A nanobody against bacterial ribosomal protein uL23

The surface this nanobody covers on uL23, a protein of the large bacterial ribosomal subunit, is largely hydrophobic. A tryptophan and a proline sit on a strand, flanked by a leucine, a phenylalanine and an arginine from helices. The target's C-terminal tail adds a glutamate, another phenylalanine and a serine.

The target sequence: MKNPRDIIKWPLVTEKSYSLAGENKYTFAVDPAANKIEIKKAVEELFKVKVLKINTINVKGKPVRVRNIPGHKSDRKKAIVTLKEGDKIEIFS

The starting nanobody: QVQLQESGGGLVQPGGSLRLSCAASGTITDKNALGWYRQAPGKERELVASIFIADMRRYAESVEGRFTISRDNVKNTLYLQMNSLKPEDTAMYYCRDEKRGSWGQGTQVTVSS

Backbone model:
């Protein structure tokens, strides 16, 4: 099993993600190859919380269309993690 | 509530190394999101590296593999180890408390032959 730190990369610190924390929902950038089961286990192990639901969002990298410089393709994945009532991750305390 | 003061900047040759420090007043914990940003003349300030709870780290693509962000919670200090420096790394470097949006005063890094 992959190290939880390799699956959960960093929390998103946007206005939307901050608002969702008030609903006990937390958004992370995650390993694009990770599935929901791996993400759930990683979050539960890393933060000692119980995860009720995982929603994932796949974000495709965009190739460079203009000649000048070769582009980099970089797929990204976000996970919105819903925690059991009473559990919290204090990312923005 | 957190005041930030950068140090460790200077003039260095291409390929060289430098370690920046950011002393924080107040308590740094694993909960604080802290980051290093840089601004070259005539350019927008850009993220270089961030460190988060559980030592999750994020790097700008241009510095990944060369820079390392870390912190020492006992000393209330954030660090940026910069290796394999390039002229493109020349900028004023700032540390930032991501939650509060507080900035340090900056430390200049100049990479020149």

The binder's CDR2 loop covers the strand and helices, while CDR1 and CDR3 reach the tail. Residues are numbered sequentially along each chain, not by an antibody scheme. Every structure and change in binding here is computed, not measured. Each design makes its swaps in the parent, the best nanobody so far, and is compared with it.

1. Is leucine in place of Phe52, with lysine in place of Arg58, a predicted improvement or regression in binding? A regression. In the parent, Phe52 packs against the target's Trp10 and Pro11, and Arg58 also lies against Trp10. The variant has no reliable pose. Both swaps remove a flat group that suits a tryptophan ring, so either could be responsible.

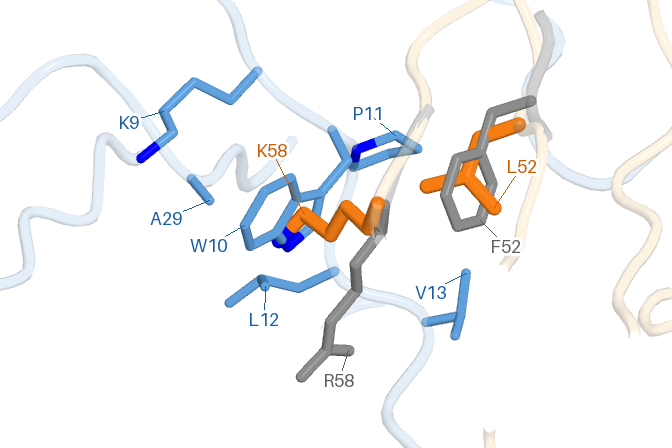
Leu52 and Lys58 laid onto the parent's pose near the target's Trp10 and Pro11, with old side chains gray, new ones orange and target residues blue. Only one of the repeated predictions is pictured each time, with dashes for its possible hydrogen bonds; only those that persist from model to model count as bonds in the text.

2. Would asparagine in place of Lys31 and valine in place of Ala54 be expected to bind better or worse? Worse. In CDR1, Lys31 forms a salt bridge with the target's Glu90, which neutral asparagine cannot do. Ala54 touches the target's Leu46 and hydrogen-bonds through its backbone to Arg5. Valine might crowd that spot, though the variant's placement is too uncertain to tell.

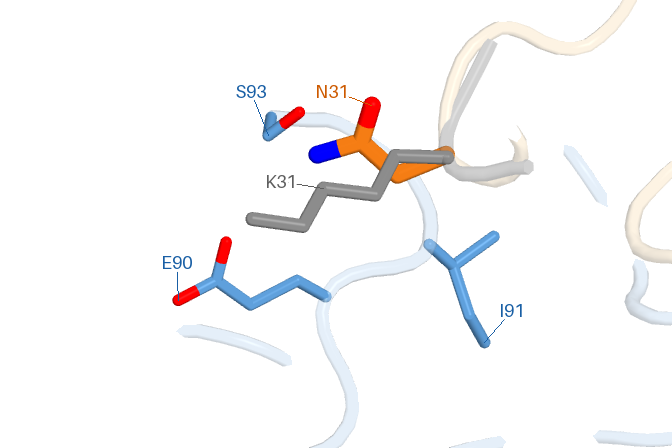
Asn31 laid onto the parent's pose beside the target's Glu90, Ile91 and Ser93.

3. Does a design with leucine in place of Phe52 and asparagine in place of Asp55 outperform the parent in predicted binding? No, it underperforms. Asp55 bonds to the target's Arg5 through its backbone, which asparagine could also do, although the negative charge goes. With no dependable pose to inspect, suspicion falls on the swap shared with design 1, the loss of the ring at 52.

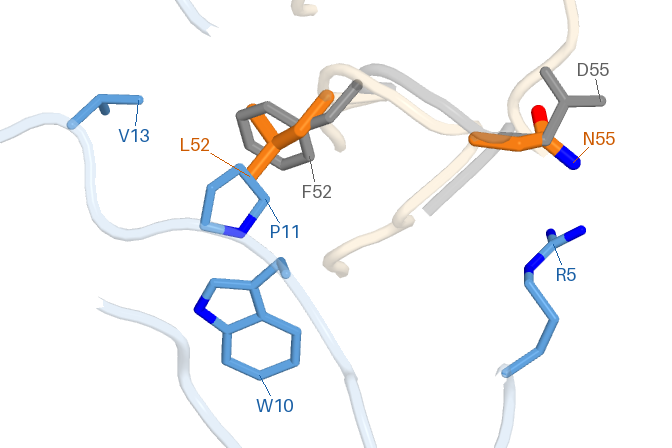
Leu52 and Asn55 laid onto the parent's pose near the target's Arg5, Trp10 and Pro11.

4. Is the nanobody predicted to bind better with proline in place of Phe52 and tyrosine in place of Arg58? No, worse, and it finds no clear position on the target. Proline offers the target's Trp10 and Pro11 much less surface and may distort CDR2. Tyrosine can stack on tryptophan, but any such benefit is not enough here.

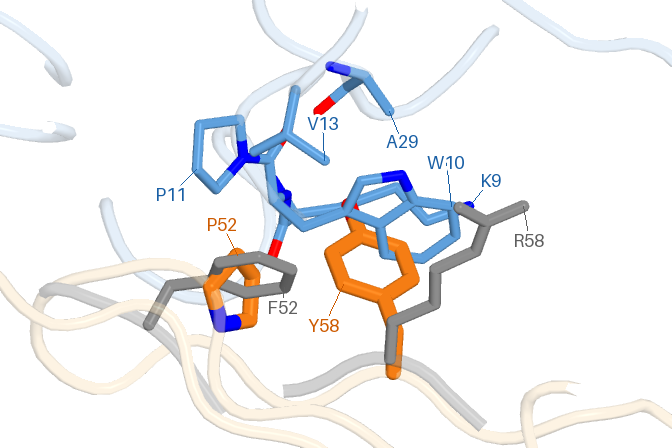
Pro52 and Tyr58 laid onto the parent's pose near the target's Lys9, Trp10 and Pro11.

5. Do aspartate in place of Ala54 and glycine in place of Asp55 make for a modelled improvement or a regression? A regression. Both original residues use their backbones to bond to the target's Arg5. The new arrangement is uncertain, but a charge beside the target's Leu46 could be costly, and glycine could loosen the loop.

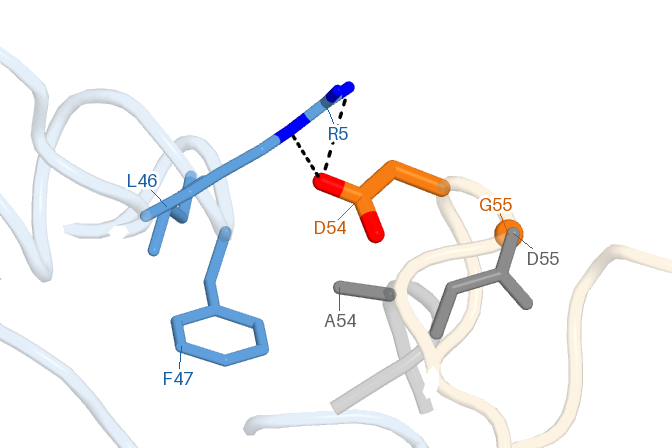
Asp54 and Gly55 with the target's Arg5, Leu46 and Phe47.

6. Would leucine in place of Phe52 and tyrosine in place of Arg58 bind better or worse in the prediction? Worse, with no trustworthy pose. Both positions rest on the target's Trp10 in the parent. Adding a ring at 58 apparently does not make up for removing one at 52, or brings a cost of its own.

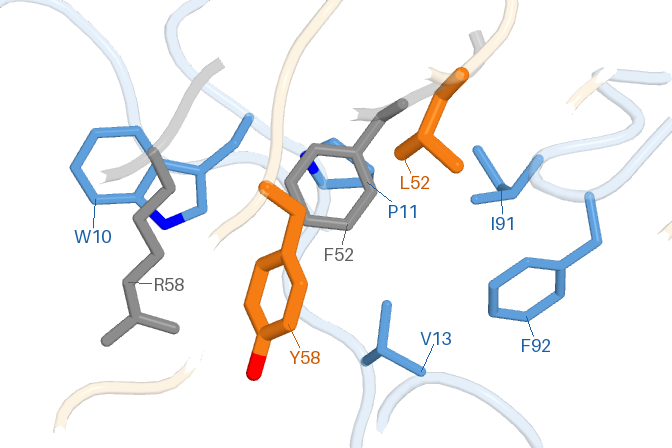
Leu52 and Tyr58 with the target's Trp10, Pro11 and Val13.

7. Is tyrosine in place of Phe52, with leucine in place of Arg58, expected to outperform the parent? No, it underperforms. The ring that meets the target's Trp10 and Pro11 survives, yet the complex cannot be placed reliably. Losing arginine's long, flat-tipped side chain from Trp10 may matter, though the added hydroxyl cannot be ruled out.

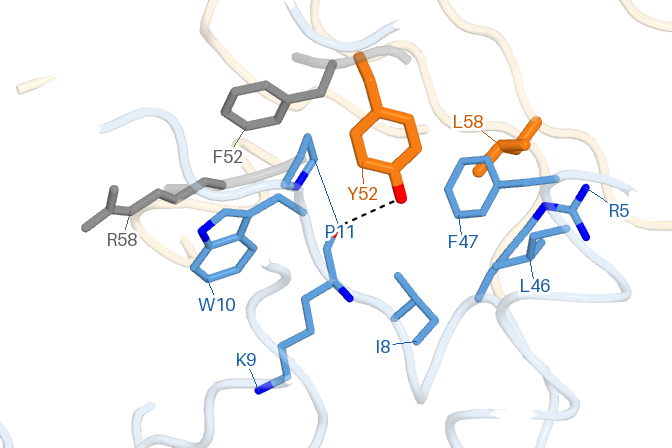
Tyr52 and Leu58 with the target's Lys9, Trp10 and Pro11.

8. Does computed binding get better with valine in place of Phe52 and leucine in place of Ala54? No, it gets worse. The side chain facing the target's Trp10 and Pro11 shrinks, while the one facing Leu46 grows. No convincing pose emerges, which suggests that shape matters here as well as hydrophobicity.

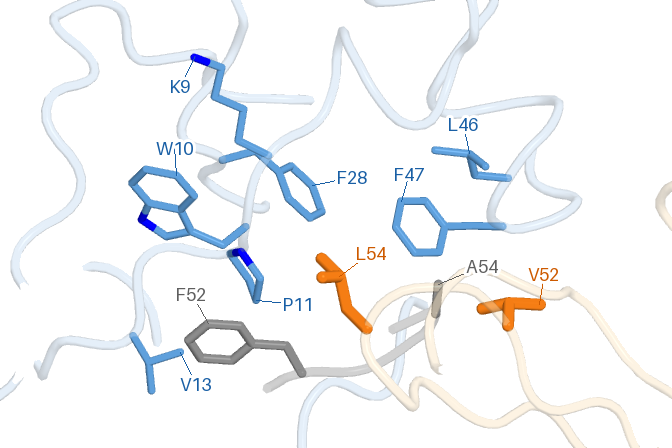
Val52 and Leu54 with the target's Trp10, Pro11, Leu46 and Phe47.

9. Is aspartate in place of Arg57, with lysine in place of Arg58, a predicted improvement or regression? A regression, and the binding arrangement is unresolved. Arg57 only grazes the target's Arg5, Lys9 and Trp10. An acid might seem to suit those basic neighbours, but it does not rescue a design that also gives up Arg58's packing on Trp10.

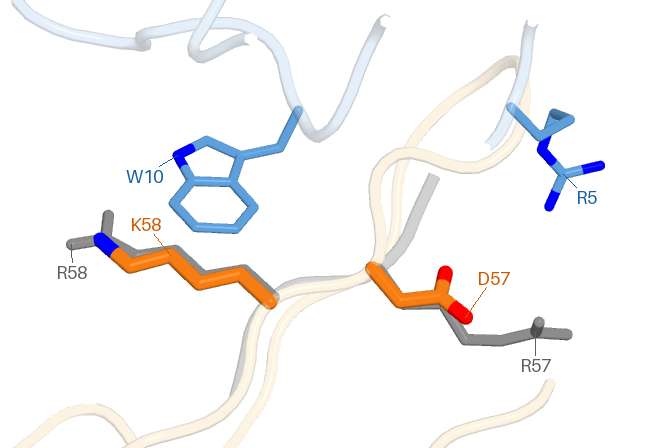
Asp57 and Lys58 laid onto the parent's pose near the target's Arg5 and Trp10.

10. Would tyrosine in place of Phe52 and valine in place of Lys99 be expected to bind better or worse? Far better. Tyr52 keeps the contacts with the target's Trp10 and Pro11 and extends to Val13. In CDR3, Val99 still packs against the target's Phe92, but loses lysine's contact and backbone hydrogen bond with Ser93. Elsewhere, the binder's Ile53 picks up the target's Glu90, and Ala54 picks up Phe47. A longer aromatic and a compact hydrophobe plausibly seat the nanobody more snugly, though neither can take the credit alone. Both swaps carry forward into the new parent.

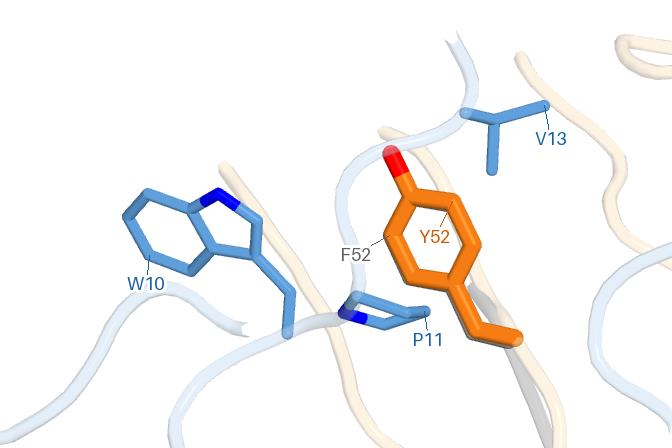
Tyrosine in place of Phe52 beside the target's Trp10, Pro11 and Val13.

11. Does phenylalanine in place of Tyr52, with tyrosine in place of Val99, outperform this parent in modelled binding? No, it falls far short and has no credible pose. Removing the hydroxyl at 52 may cost the reach to the target's Val13, and a large ring at 99 may not fit where valine meets Phe92.

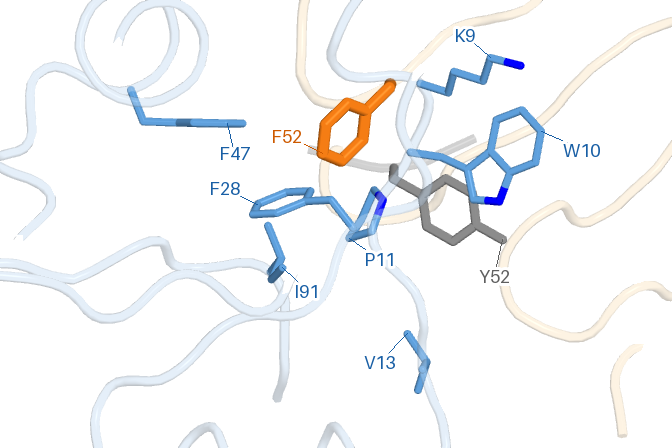
Phenylalanine in place of Tyr52 near the target's Trp10, Pro11 and Val13.

12. Is binding predicted to be better with isoleucine in place of Tyr52 and asparagine in place of Ile53? No, far worse. The parent's Ile53 packs against the target's Phe47, Glu90 and Ile91, a mostly greasy setting that probably disfavours an amide. The ring over Trp10 and Pro11 goes too, and the docking becomes uncertain.

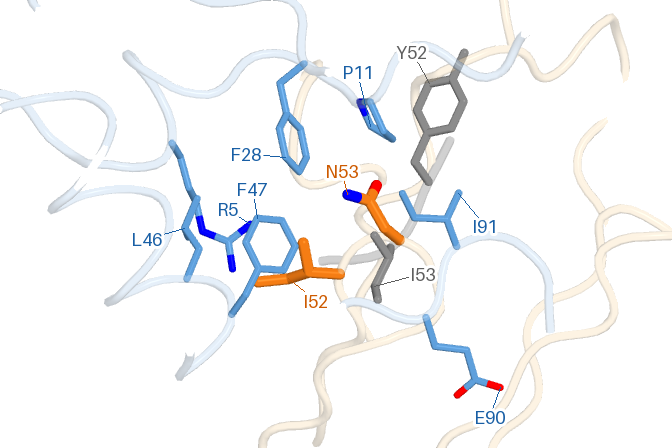
Ile52 and Asn53 with the target's Pro11, Phe47, Glu90 and Ile91.

13. Are histidine in place of Asn32 and serine in place of Glu98 a computed improvement or regression? A large regression, leaving no firm pose. In CDR1, Asn32 hydrogen-bonds to the backbone of the target's Ser93, and bulkier histidine may not match that geometry. Glu98, in CDR3, merely brushes the target's Val13, so its contacts explain little.

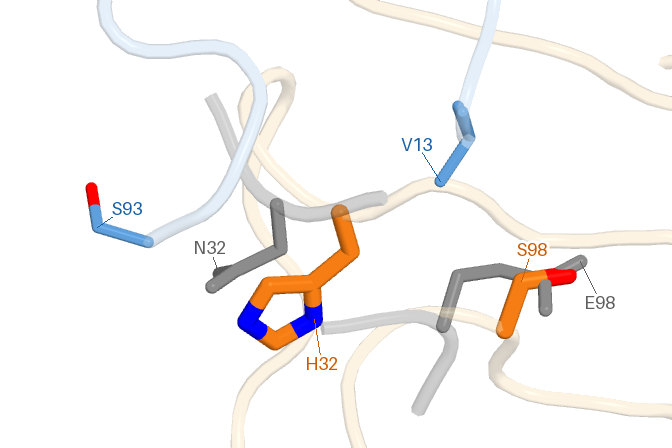
His32 and Ser98 with the target's Val13 and Ser93.

14. Would valine in place of Ala33 and arginine in place of Val99 bind better or worse, by prediction? Far worse. Ala33, in CDR1, hardly meets the target's Val13, while Val99 sits against Phe92. Arginine returns a long, charged side chain to that hydrophobic contact, and valine at 33 might disturb the binder's own packing. The pose is too doubtful to confirm either idea.

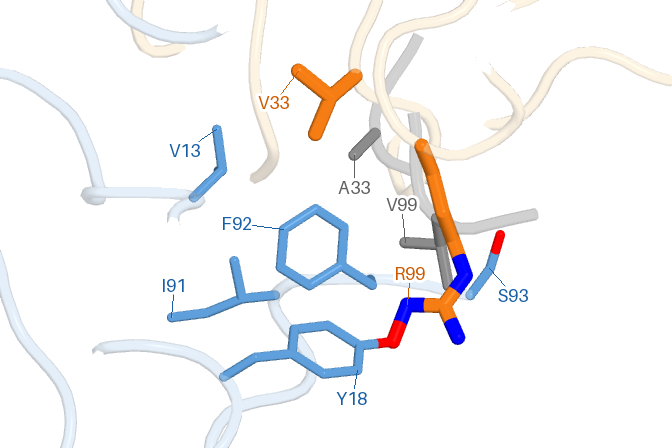
Val33 and Arg99 with the target's Val13, Phe92 and Ser93.

15. Is phenylalanine in place of Tyr52, with glycine in place of Arg58, expected to outperform the parent? No, it underperforms badly, without a settled pose. Glycine leaves no side chain to meet the target's Trp10, and phenylalanine may again fall short of Val13. Keeping Val99 is evidently not enough to offset this pair.

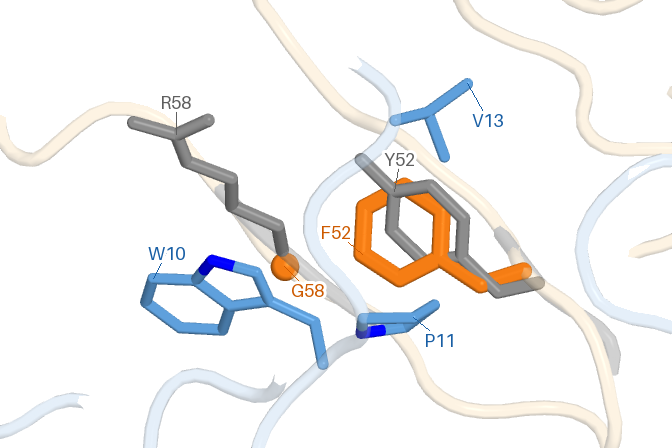
Phe52 and Gly58 laid onto the parent's pose near the target's Trp10, Pro11 and Val13.

16. Does the nanobody bind better in the model with asparagine in place of Asp55 and leucine in place of Met56? Yes, better. Position 55 only skims the target's Arg5, before and after. Leu56 keeps methionine's contacts with the target's Lys9, Trp10 and Pro11, and trades Phe28 and Phe47 for Ile8 and Leu46. The binder's Ala54 regains the target's Leu46, and Arg100 gains a hydrogen bond to the backbone of the target's Ser93. Branched leucine may fit this hollow better, though the swaps are not tested separately. Both carry forward into the new parent.

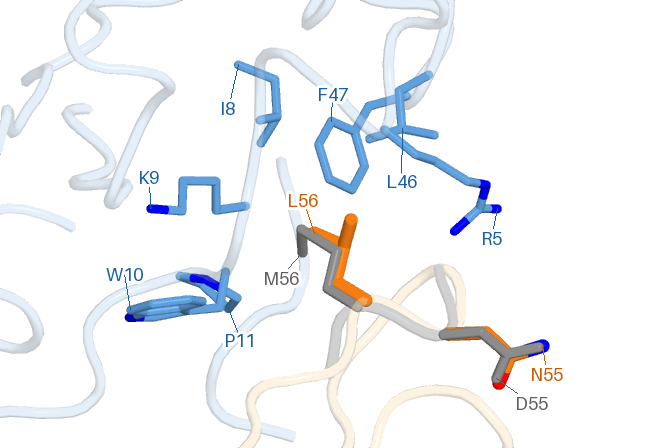
Asn55 and Leu56 with the target's Arg5, Ile8, Trp10, Pro11 and Leu46.

17. Is arginine in place of Leu56, with lysine in place of Arg57, a predicted improvement or regression? A large regression, with no reliable placement. Arg57 has only glancing contact with the target's Lys9 and Trp10, and lysine preserves its charge. The likelier cause is at 56, where a positive charge enters a mostly hydrophobic hollow edged by the target's own Lys9.

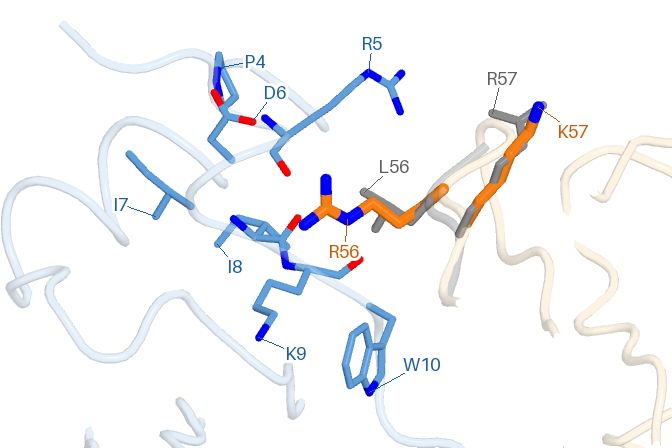
Arg56 and Lys57 laid onto the parent's pose near the target's Arg5, Ile8, Lys9 and Trp10.

The best overall is design 16, which adds Tyr52, Asn55, Leu56 and Val99 to the starting nanobody. It is predicted to bind far better than the start, and its modelled interface is confident.

Its sequence: QVQLQESGGGLVQPGGSLRLSCAASGTITDKNALGWYRQAPGKERELVASIYIANLRRYAESVEGRFTISRDNVKNTLYLQMNSLKPEDTAMYYCRDEVRGSWGQGTQVTVSS

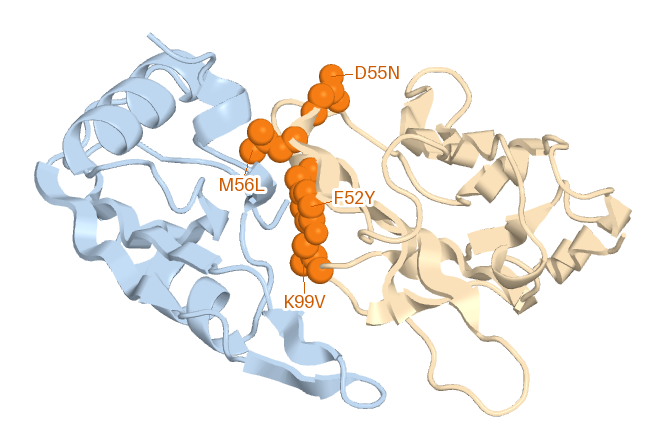
The whole final complex, with the target pale blue, the binder pale orange and side chains that differ from the start as orange spheres.

So what does this target want? The predictions favor a CDR2 that closely covers the target's Trp10 and Pro11. That means an aromatic at binder position 52, with tyrosine also reaching Val13, a hydrophobe such as leucine at 56, and arginine at 58. Isoleucine at 53 and a small alanine at 54 cover the target's Phe47 and Leu46, with the backbone at 54 bonding to Arg5. Along the target's tail, the favored design pairs Lys31 with Glu90, sets compact Val99 against Phe92 and bonds Arg100 to the backbone of Ser93.

Because the swaps all come in pairs, the cautions are inferences. The predictions argue against losing the ring at 52, replacing Arg58, putting polar or charged groups at 53, 54 or 56, enlarging Ala54, and using long or bulky side chains at 99.